# Nanobody variants against a methyltransferase DNA-binding domain protein

The target is a methylated-DNA-[protein]-cysteine S-methyltransferase DNA binding domain-containing protein from Planctomycetaceae.

Target sequence: MASTRAPAVAEVLWELKRADKLATYCNIATRAGFSAGANGRAMITCMKTIRRDWPHLQWWRAIRDDRTVLAGEHAEELEEWGATITPSEEDRVLVEFDEETKLMIWNEDGSQELANASDDDSEDNDEGGEEE

Starting nanobody, numbered sequentially along the chain: QVQLQESGGGLVQPGGSLRLSCAASGFIFRKYAMSWVRQAPEKGLEWVSTIFAFLGNTYYKDSVKGRFTVSRDNAKNTLYLQMNSLKPEDAAQYYCARINYKSFFGSVIEIDLRGQGTQVTVSS

Co-folded model of the target and the binder:
Amino acid sequence: MASTRAPAVAEVLWELKRADKLATYCNIATRAGFSAGANGRAMITCMKTIRRDWPHLQWWRAIRDDRTVLAGEHAEELEEWGATITPSEEDRVLVEFDEETKLMIWNEDGSQELANASDDDSEDNDEGGEEE
Amino acid sequence: QVQLQESGGGLVQPGGSLRLSCAASGFIFRKYAMSWVRQAPEKGLEWVSTIFAFLGNTYYKDSVKGRFTVSRDNAKNTLYLQMNSLKPEDAAQYYCARINYKSFFGSVIEIDLRGQGTQVTVSS
Repeated sequence: MASTRAPAVAEVLWELKRADKLATYCNIATRAGFSAGANGRAMITCMKTIRRDWPHLQWWRAIRDDRTVLAGEHAEELEEWGATITPSEEDRVLVEFDEETKLMIWNEDGSQELANASDDDSEDNDEGGEEE
Repeated sequence: QVQLQESGGGLVQPGGSLRLSCAASGFIFRKYAMSWVRQAPEKGLEWVSTIFAFLGNTYYKDSVKGRFTVSRDNAKNTLYLQMNSLKPEDAAQYYCARINYKSFFGSVIEIDLRGQGTQVTVSS
């Protein structure tokens, strides 16, 4: 099933690269026009596609909402970038960084609230007046 | 079939303006980020500008920022490049390019589809 979610997320990751910032799954999904879903499941699926299809894109700039990532390659990239990595539960690590200057937040009035609505306004759009 | 066709090139004096167009067919244009790239004689392909499909963000090579404007009309499947204040260094064959999914980025060029190009010549 081809979706526009992964390409849209790829555009957000490019934006993050140019700003030299990180962003959470929820905020990335909202910026890309969809909900990250329960426990970020829609974003996890998108990230699998990103890593397969755009392996040179800096996918590691996307982190979970609780500021954790999987140990291994993701953690190594973040540590090399300048984050402090601390063990967390099992196969995850906590990512500590200067959120005030390095966490991207897209402050589009009310856009962050859409994550709670589980709204999927991609190619299956209703006819409503969606904001661009 | 899948095609990109550039037009609008020509001869202008330094300081002049041109508007390039790129007609796309055979694919779903609105789902792709698109770029303009150029090639001067005996030089490699040089990235000029990119416009995103979903976010709509635009990006420019530093030497053209402020002078060039990339835009798209998804209803007409057309990409545009408005070039103002043209300089001799802008003379090149200009190509419309669909972004290669495997090399999605702004400054390094890998094209999965491009047209035959349109020539821009800047001379007094």

All structures and binding effects described here are computed predictions, not measurements.

## Trial 1

What happens when binder Lys31, in CDR1, is mutated to Gly?

Result: Predicted binding is about the same, so the starting design remains the incumbent. The lysine only grazes target Thr4, which suggests there is little to lose. Glycine makes no lasting contact, and the binder shifts position.

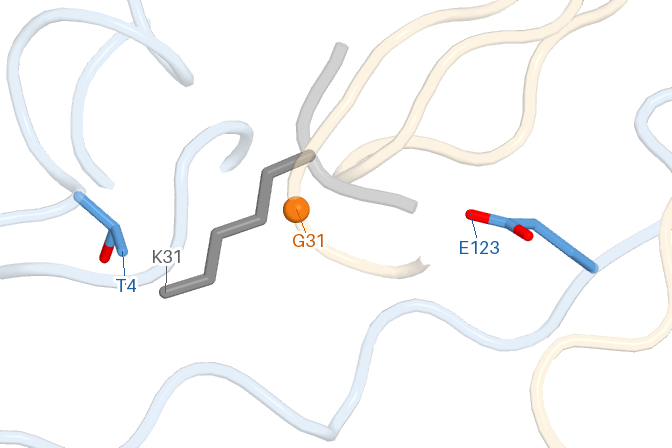
Lys31 to Gly, with the old side chain gray, the new one orange, and target Thr4 and Glu123 blue. Dashes in these pictures mark polar contacts in a single prediction; only those that persist from model to model count as bonds in the text.

## Trial 2

How does the binder fare with Ala53 to Ser in CDR2 and Phe105 to Leu in CDR3?

Result: It is predicted to bind more weakly. In the incumbent, Ala53 forms a backbone hydrogen bond to target Glu11, and Phe105 rests against target His56. The variant cannot be placed reliably, and either mutation could be responsible.

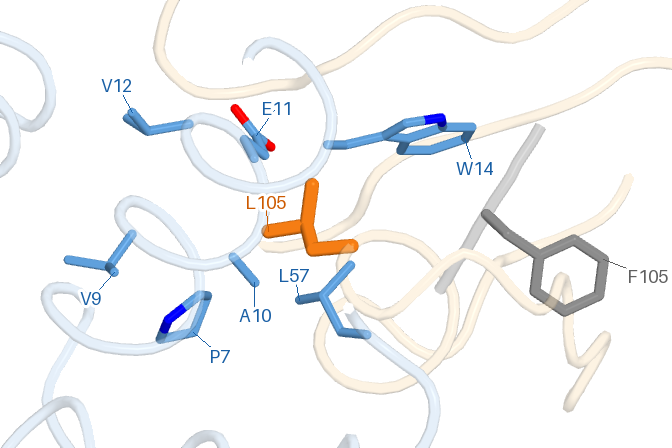
Phe105 to Leu, overlaid on the incumbent's pose, near target Ala10, Glu11, Trp14 and Leu57.

## Trial 3

What does Phe54 to Ser do in the binder's CDR2?

Result: The mutation is predicted to diminish binding. Phe54 lies against target Thr4, Pro7, Ala8 and Glu11, with a backbone hydrogen bond to that glutamate. The variant's pose is uncertain, but serine is probably too small and polar to cover this helical patch.

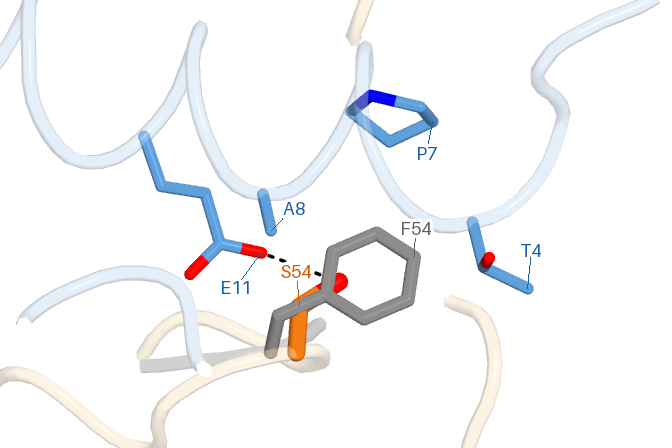
Phe54 to Ser beside target Thr4, Pro7, Ala8 and Glu11.

## Trial 4

What if the binder combines Lys31 to Asn in CDR1 with Phe104 to Lys in CDR3?

Result: The pair is predicted to diminish binding. Beforehand, Lys31 brushes target Thr4 and Phe104 leans on target Trp14; afterward, no dependable pose emerges. Putting a charge in place of a nonpolar contact may hurt, though neither mutation is tested alone.

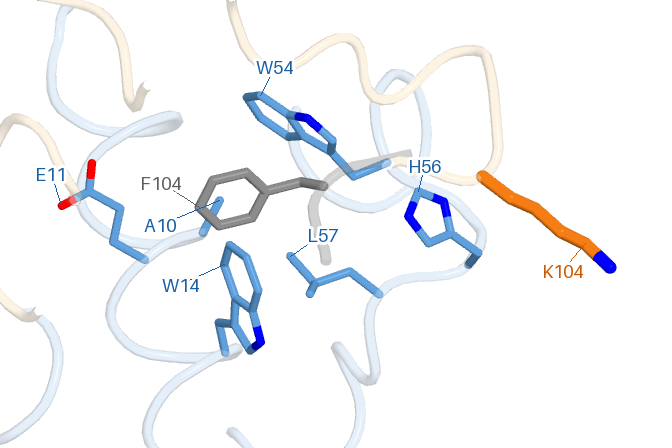
Phe104 to Lys, overlaid on the incumbent's pose, near target Trp14, Trp54, His56 and Leu57.

## Trial 5

How does Ser103 to Met in CDR3 affect the binder?

Result: Predicted binding is essentially unchanged, and the incumbent stays. Although the pose moves, neither residue holds a contact with the target, so the longer side chain apparently finds nothing to grip.

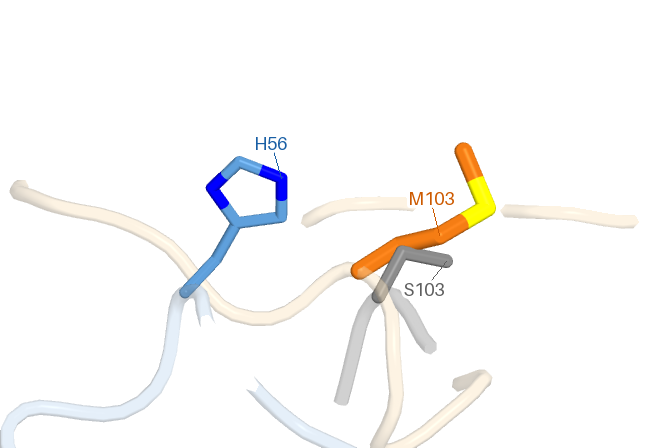
Ser103 to Met, shown with target His56.

## Trial 6

What follows from mutating binder Phe52 to Lys in CDR2?

Result: This variant is predicted to bind more weakly. Phe52 sits against target Glu11 and Trp14. Lysine could in principle pair with the glutamate, but no reliable pose is found, suggesting that a flat ring suits this spot better.

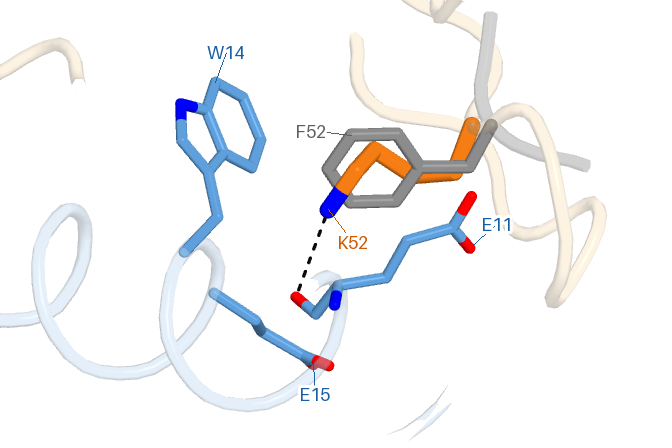
Phe52 to Lys beside target Glu11, Trp14 and Glu15.

## Trial 7

What is the effect of Ala53 to His in the binder's CDR2?

Result: Histidine is predicted to diminish binding. Ala53 hydrogen-bonds to target Glu11 through its backbone. A bulky side chain might disturb that close approach, although the variant's placement is too uncertain to tell.

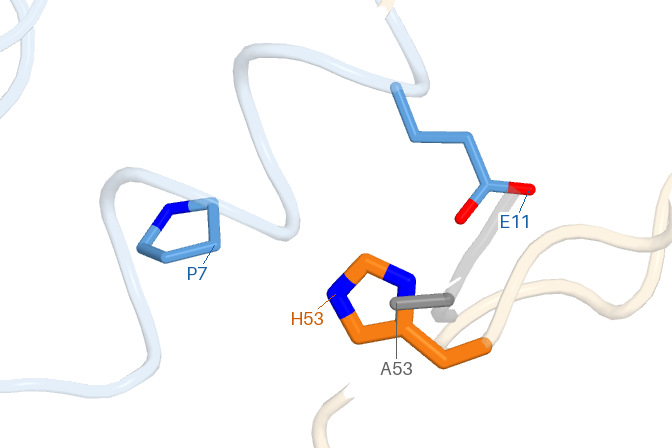
Ala53 to His near target Pro7 and Glu11.

## Trial 8

What happens when binder Tyr101, in CDR3, is mutated to Pro?

Result: The variant is predicted to bind more tightly and becomes the incumbent. Tyr101 touches target Pro7 and Trp54, with a backbone hydrogen bond to the latter. In the shifted pose, proline only skims that tryptophan. These contacts do not explain the gain; proline's rigidity may favor a useful loop shape.

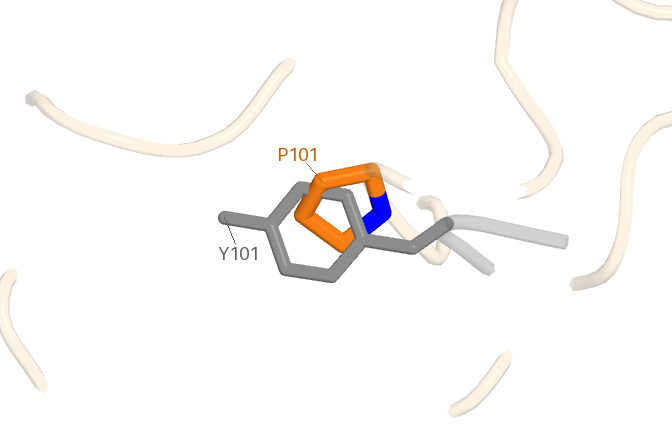
Tyr101 to Pro, with the old binder overlaid on the new pose and no target residue near enough to draw.

## Trial 9

How do Asn100 to Lys and Phe104 to Leu, both in CDR3, affect the binder?

Result: Together they are predicted to boost binding greatly, and both join Pro101 in the new incumbent. Position 100 has no persistent contact before or after, and Leu104 loses the faint touch that Phe104 has by now with target Glu11.

The gains appear elsewhere: binder Asn57 meets target Glu15, and binder Lys102 settles against target Asp53, forming a salt bridge. The benefit therefore seems indirect and cannot be assigned to either mutation alone.

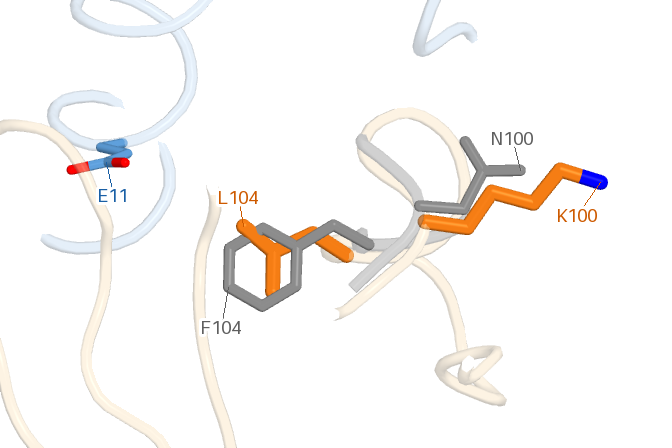
Asn100 to Lys and Phe104 to Leu, shown with target Glu11.

## Trial 10

What does Leu55 to Tyr do in the binder's CDR2?

Result: It is predicted to diminish binding sharply. Leu55 nestles among target Glu11, Val12, Glu15 and Arg31. Tyrosine reaches target Leu114 and hydrogen-bonds to the backbone of target Ala8, but loses leucine's backbone bond to target Glu11. The pose shifts, and binder positions 55 and 57 both stop packing against target Glu15. Accommodating the hydroxyl may pull the loop out of place.

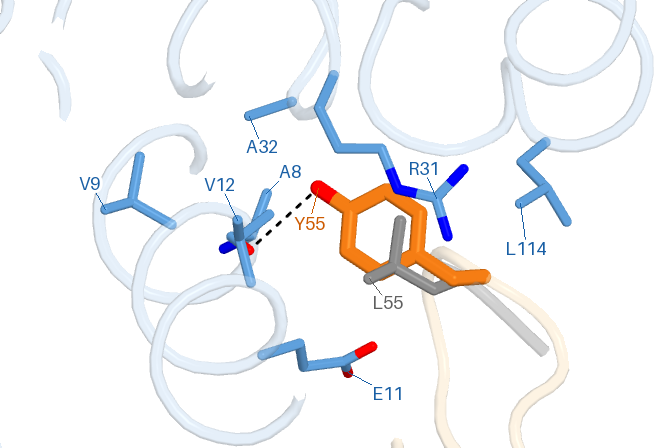
Leu55 to Tyr, with the old binder overlaid on the new pose, near target Ala8, Glu11, Val12, Arg31 and Leu114.

## Trial 11

What if the binder's CDR2 takes both Phe54 to Thr and Asn57 to Arg?

Result: The design is predicted to bind far more weakly. In the incumbent, Phe54 covers the patch around target Pro7, and Asn57 hydrogen-bonds to target Glu15. The variant has no trustworthy pose. Losing the ring probably hurts, as with serine, but arginine's share is unknown.

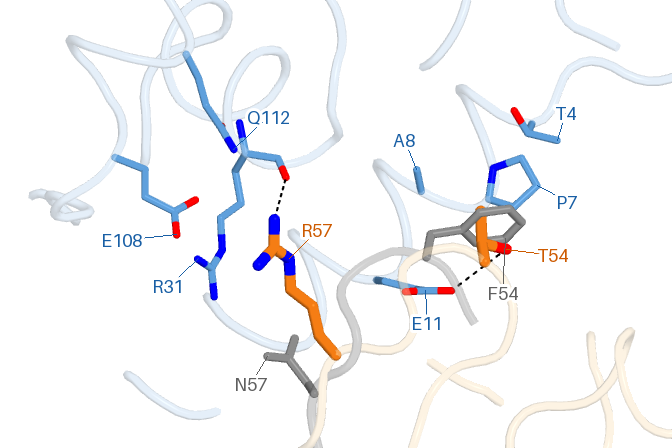
Phe54 to Thr and Asn57 to Arg, with target Thr4, Pro7, Ala8, Glu11 and Arg31.

## Trial 12

How does the binder fare with Leu55 to Phe?

Result: Predicted binding holds roughly level, and the incumbent keeps leucine. Phenylalanine retains the backbone bond to target Glu11 and contacts with target Val12 and Arg31. Binder Ala53 loses its hydrogen bond to target Glu11, while binder Asn57 gains one. Since a ring is tolerated, tyrosine's hydroxyl is the likelier problem in trial 10.

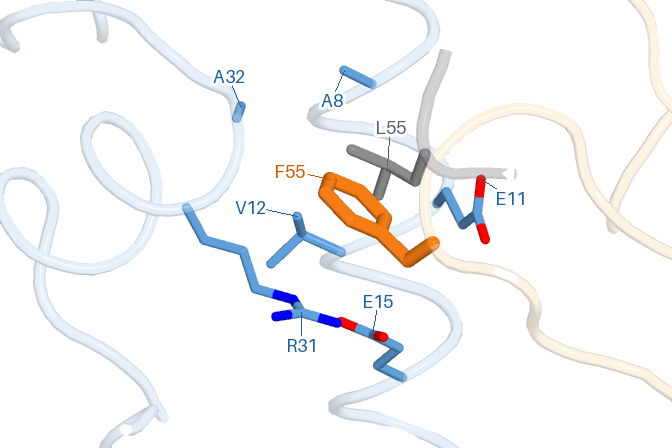
Leu55 to Phe among target Ala8, Glu11, Val12, Glu15 and Arg31.

## Trial 13

What follows from mutating binder Phe54 to Leu?

Result: The leucine variant is predicted to bind more weakly. It still touches target Pro7, Ala8 and Glu11, but both it and binder Lys31 lose contact with target Thr4. Being hydrophobic seems insufficient here without the ring's reach.

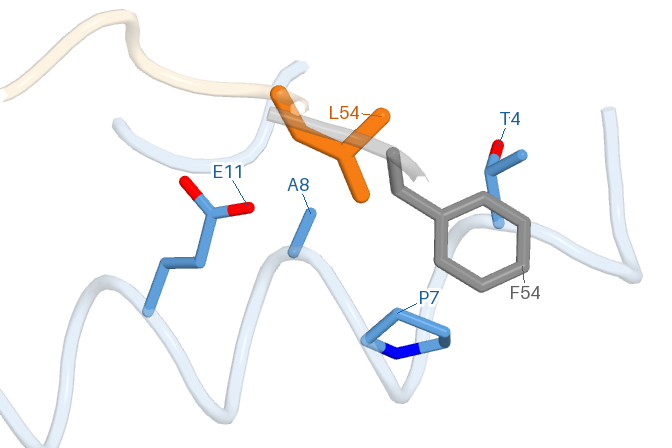
Phe54 to Leu beside target Thr4, Pro7, Ala8 and Glu11.

## Trial 14

What is the effect of Phe105 to Asn in the binder's CDR3?

Result: The mutation is predicted to diminish binding greatly. In this incumbent, Phe105 fits among target Ala10, Glu11, Trp14, Trp54 and Leu57. Asparagine instead hydrogen-bonds to the backbone of target His56 and Leu57. The binder moves, losing the backbone bond from its Pro101 to target Trp54. New polar contacts apparently cannot replace a ring in this largely nonpolar site.

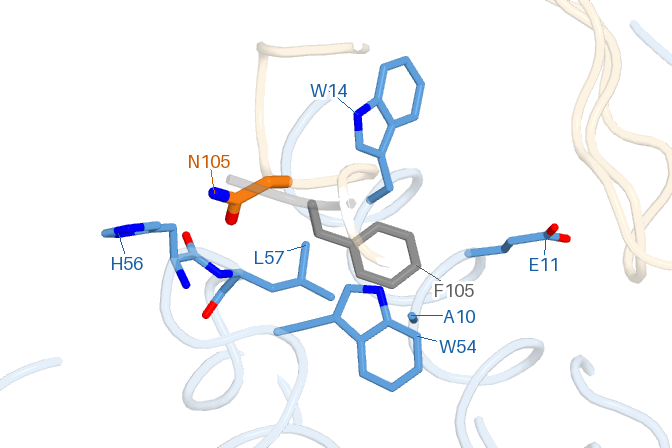
Phe105 to Asn among target Ala10, Glu11, Trp14, Trp54, His56 and Leu57.

## Trial 15

What happens when binder Lys102, in CDR3, is mutated to Arg?

Result: Predicted binding is much the same, so lysine stays. Both residues form a salt bridge with target Asp53, suggesting that the charge is what matters. Arginine also approaches the positively charged target Arg52, which may offset any benefit.

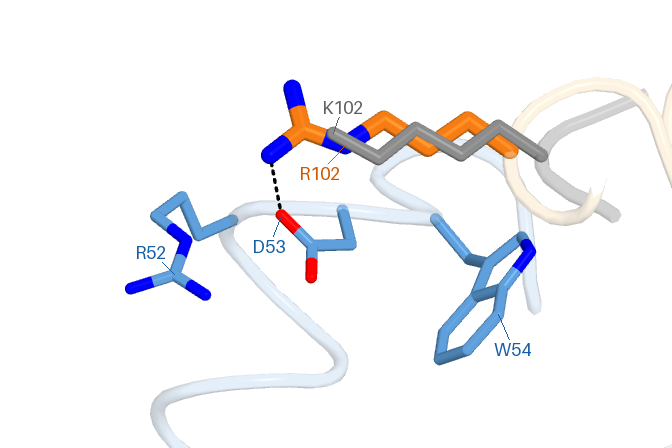
Lys102 to Arg near target Arg52, Asp53 and Trp54.

## Trial 16

How do Phe54 to Tyr and Leu55 to Asn together affect the binder?

Result: It is predicted to bind much more weakly. The original pair covers a surface including target Pro7, Ala8 and Val12, and both backbones hydrogen-bond to target Glu11. The variant cannot be positioned with confidence. Added polarity probably suits this surface poorly, though the two effects cannot be separated.

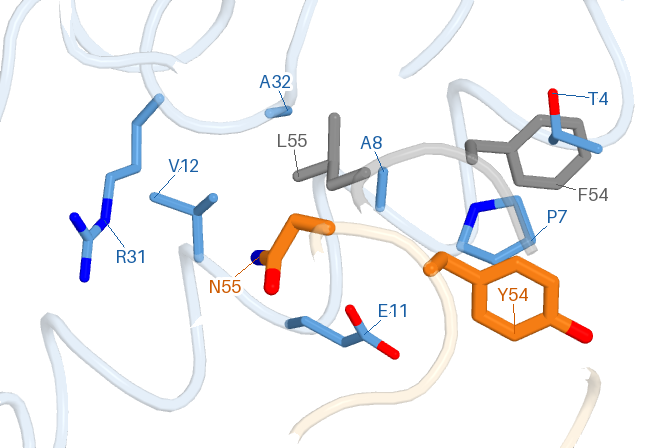
Phe54 to Tyr and Leu55 to Asn, with target Pro7, Ala8, Glu11, Val12 and Arg31.

## Trial 17

What if the binder's CDR2 combines Phe52 to His with Tyr59 to Lys?

Result: Predicted binding is comparable, and neither mutation is kept. Histidine preserves the contacts with target Glu11 and Trp14, consistent with a preference for rings there. Lys59 keeps tyrosine's contact with target Trp14 but loses target Arg18. The pose shifts, and binder Asn57 also meets target Trp14, perhaps compensating.

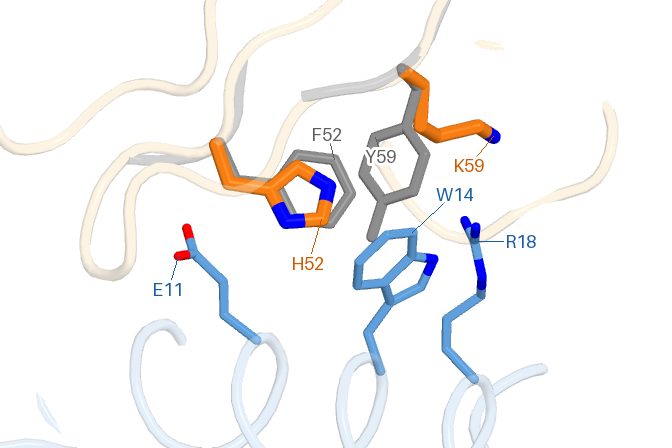
Phe52 to His and Tyr59 to Lys, with the old binder overlaid on the new pose, near target Glu11, Trp14 and Arg18.

## Trial 18

What does Pro101 to Tyr, restoring the binder's starting residue, do?

Result: Predicted binding stays about level, and proline remains. Tyrosine keeps the backbone bond to target Trp54, adds packing against target Pro7, Asp53 and Trp54, and hydrogen-bonds to that aspartate. The extra contacts bring no clear gain, and proline's earlier advantage seems to depend on the surrounding loop sequence.

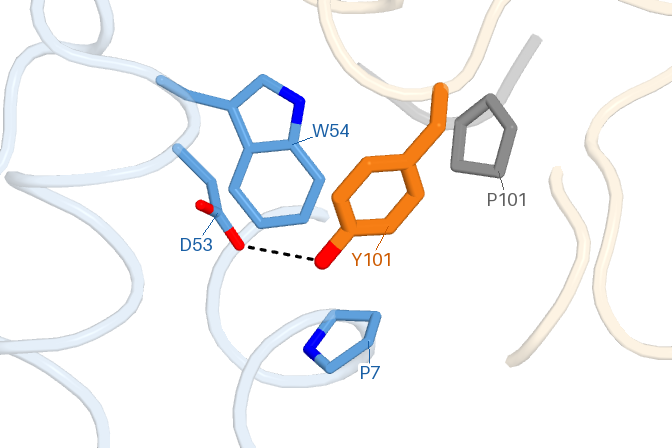
Pro101 to Tyr beside target Pro7, Asp53 and Trp54.

## The final design

The best design overall comes from trial 9 and carries Asn100 to Lys, Tyr101 to Pro and Phe104 to Leu. It is predicted to bind far more tightly than the start, with moderate confidence in the modelled interface.

Final sequence: QVQLQESGGGLVQPGGSLRLSCAASGFIFRKYAMSWVRQAPEKGLEWVSTIFAFLGNTYYKDSVKGRFTVSRDNAKNTLYLQMNSLKPEDAAQYYCARIKPKSLFGSVIEIDLRGQGTQVTVSS

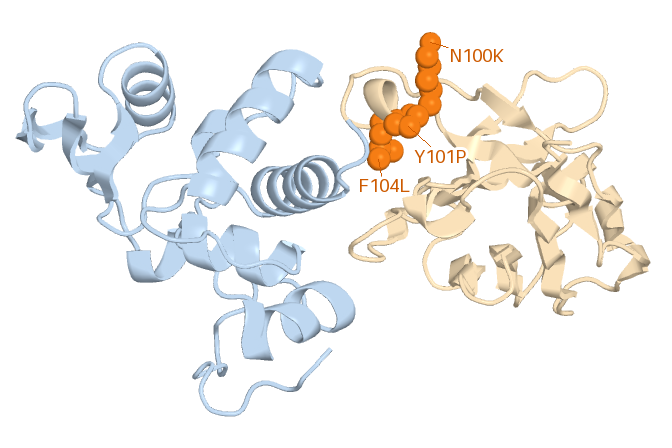
The final complex, with the target pale blue, the binder pale orange and side chains that differ from the start as orange spheres.

## What this target wants from a binder

The predictions favor two phenylalanine anchors on the binder: Phe54 against the target helix from Thr4 to Glu11, and Phe105 among target Trp14, Trp54 and Leu57. They also favor a ring at binder position 52, a small alanine at 53, and leucine or phenylalanine at 55. In the final design, the binder backbone from 53 to 55 hydrogen-bonds to target Glu11.

Around this core, the favored arrangement pairs lysine or arginine at binder position 102 with target Asp53, and binder Asn57 with target Glu15. Binder Lys100 and Leu104 are favored together despite lacking steady contacts, while positions 31, 59, 101 and 103 tolerate some variation.

The predictions argue against shrinking either anchor, or placing lysine at binder position 52, histidine at 53 or tyrosine at 55.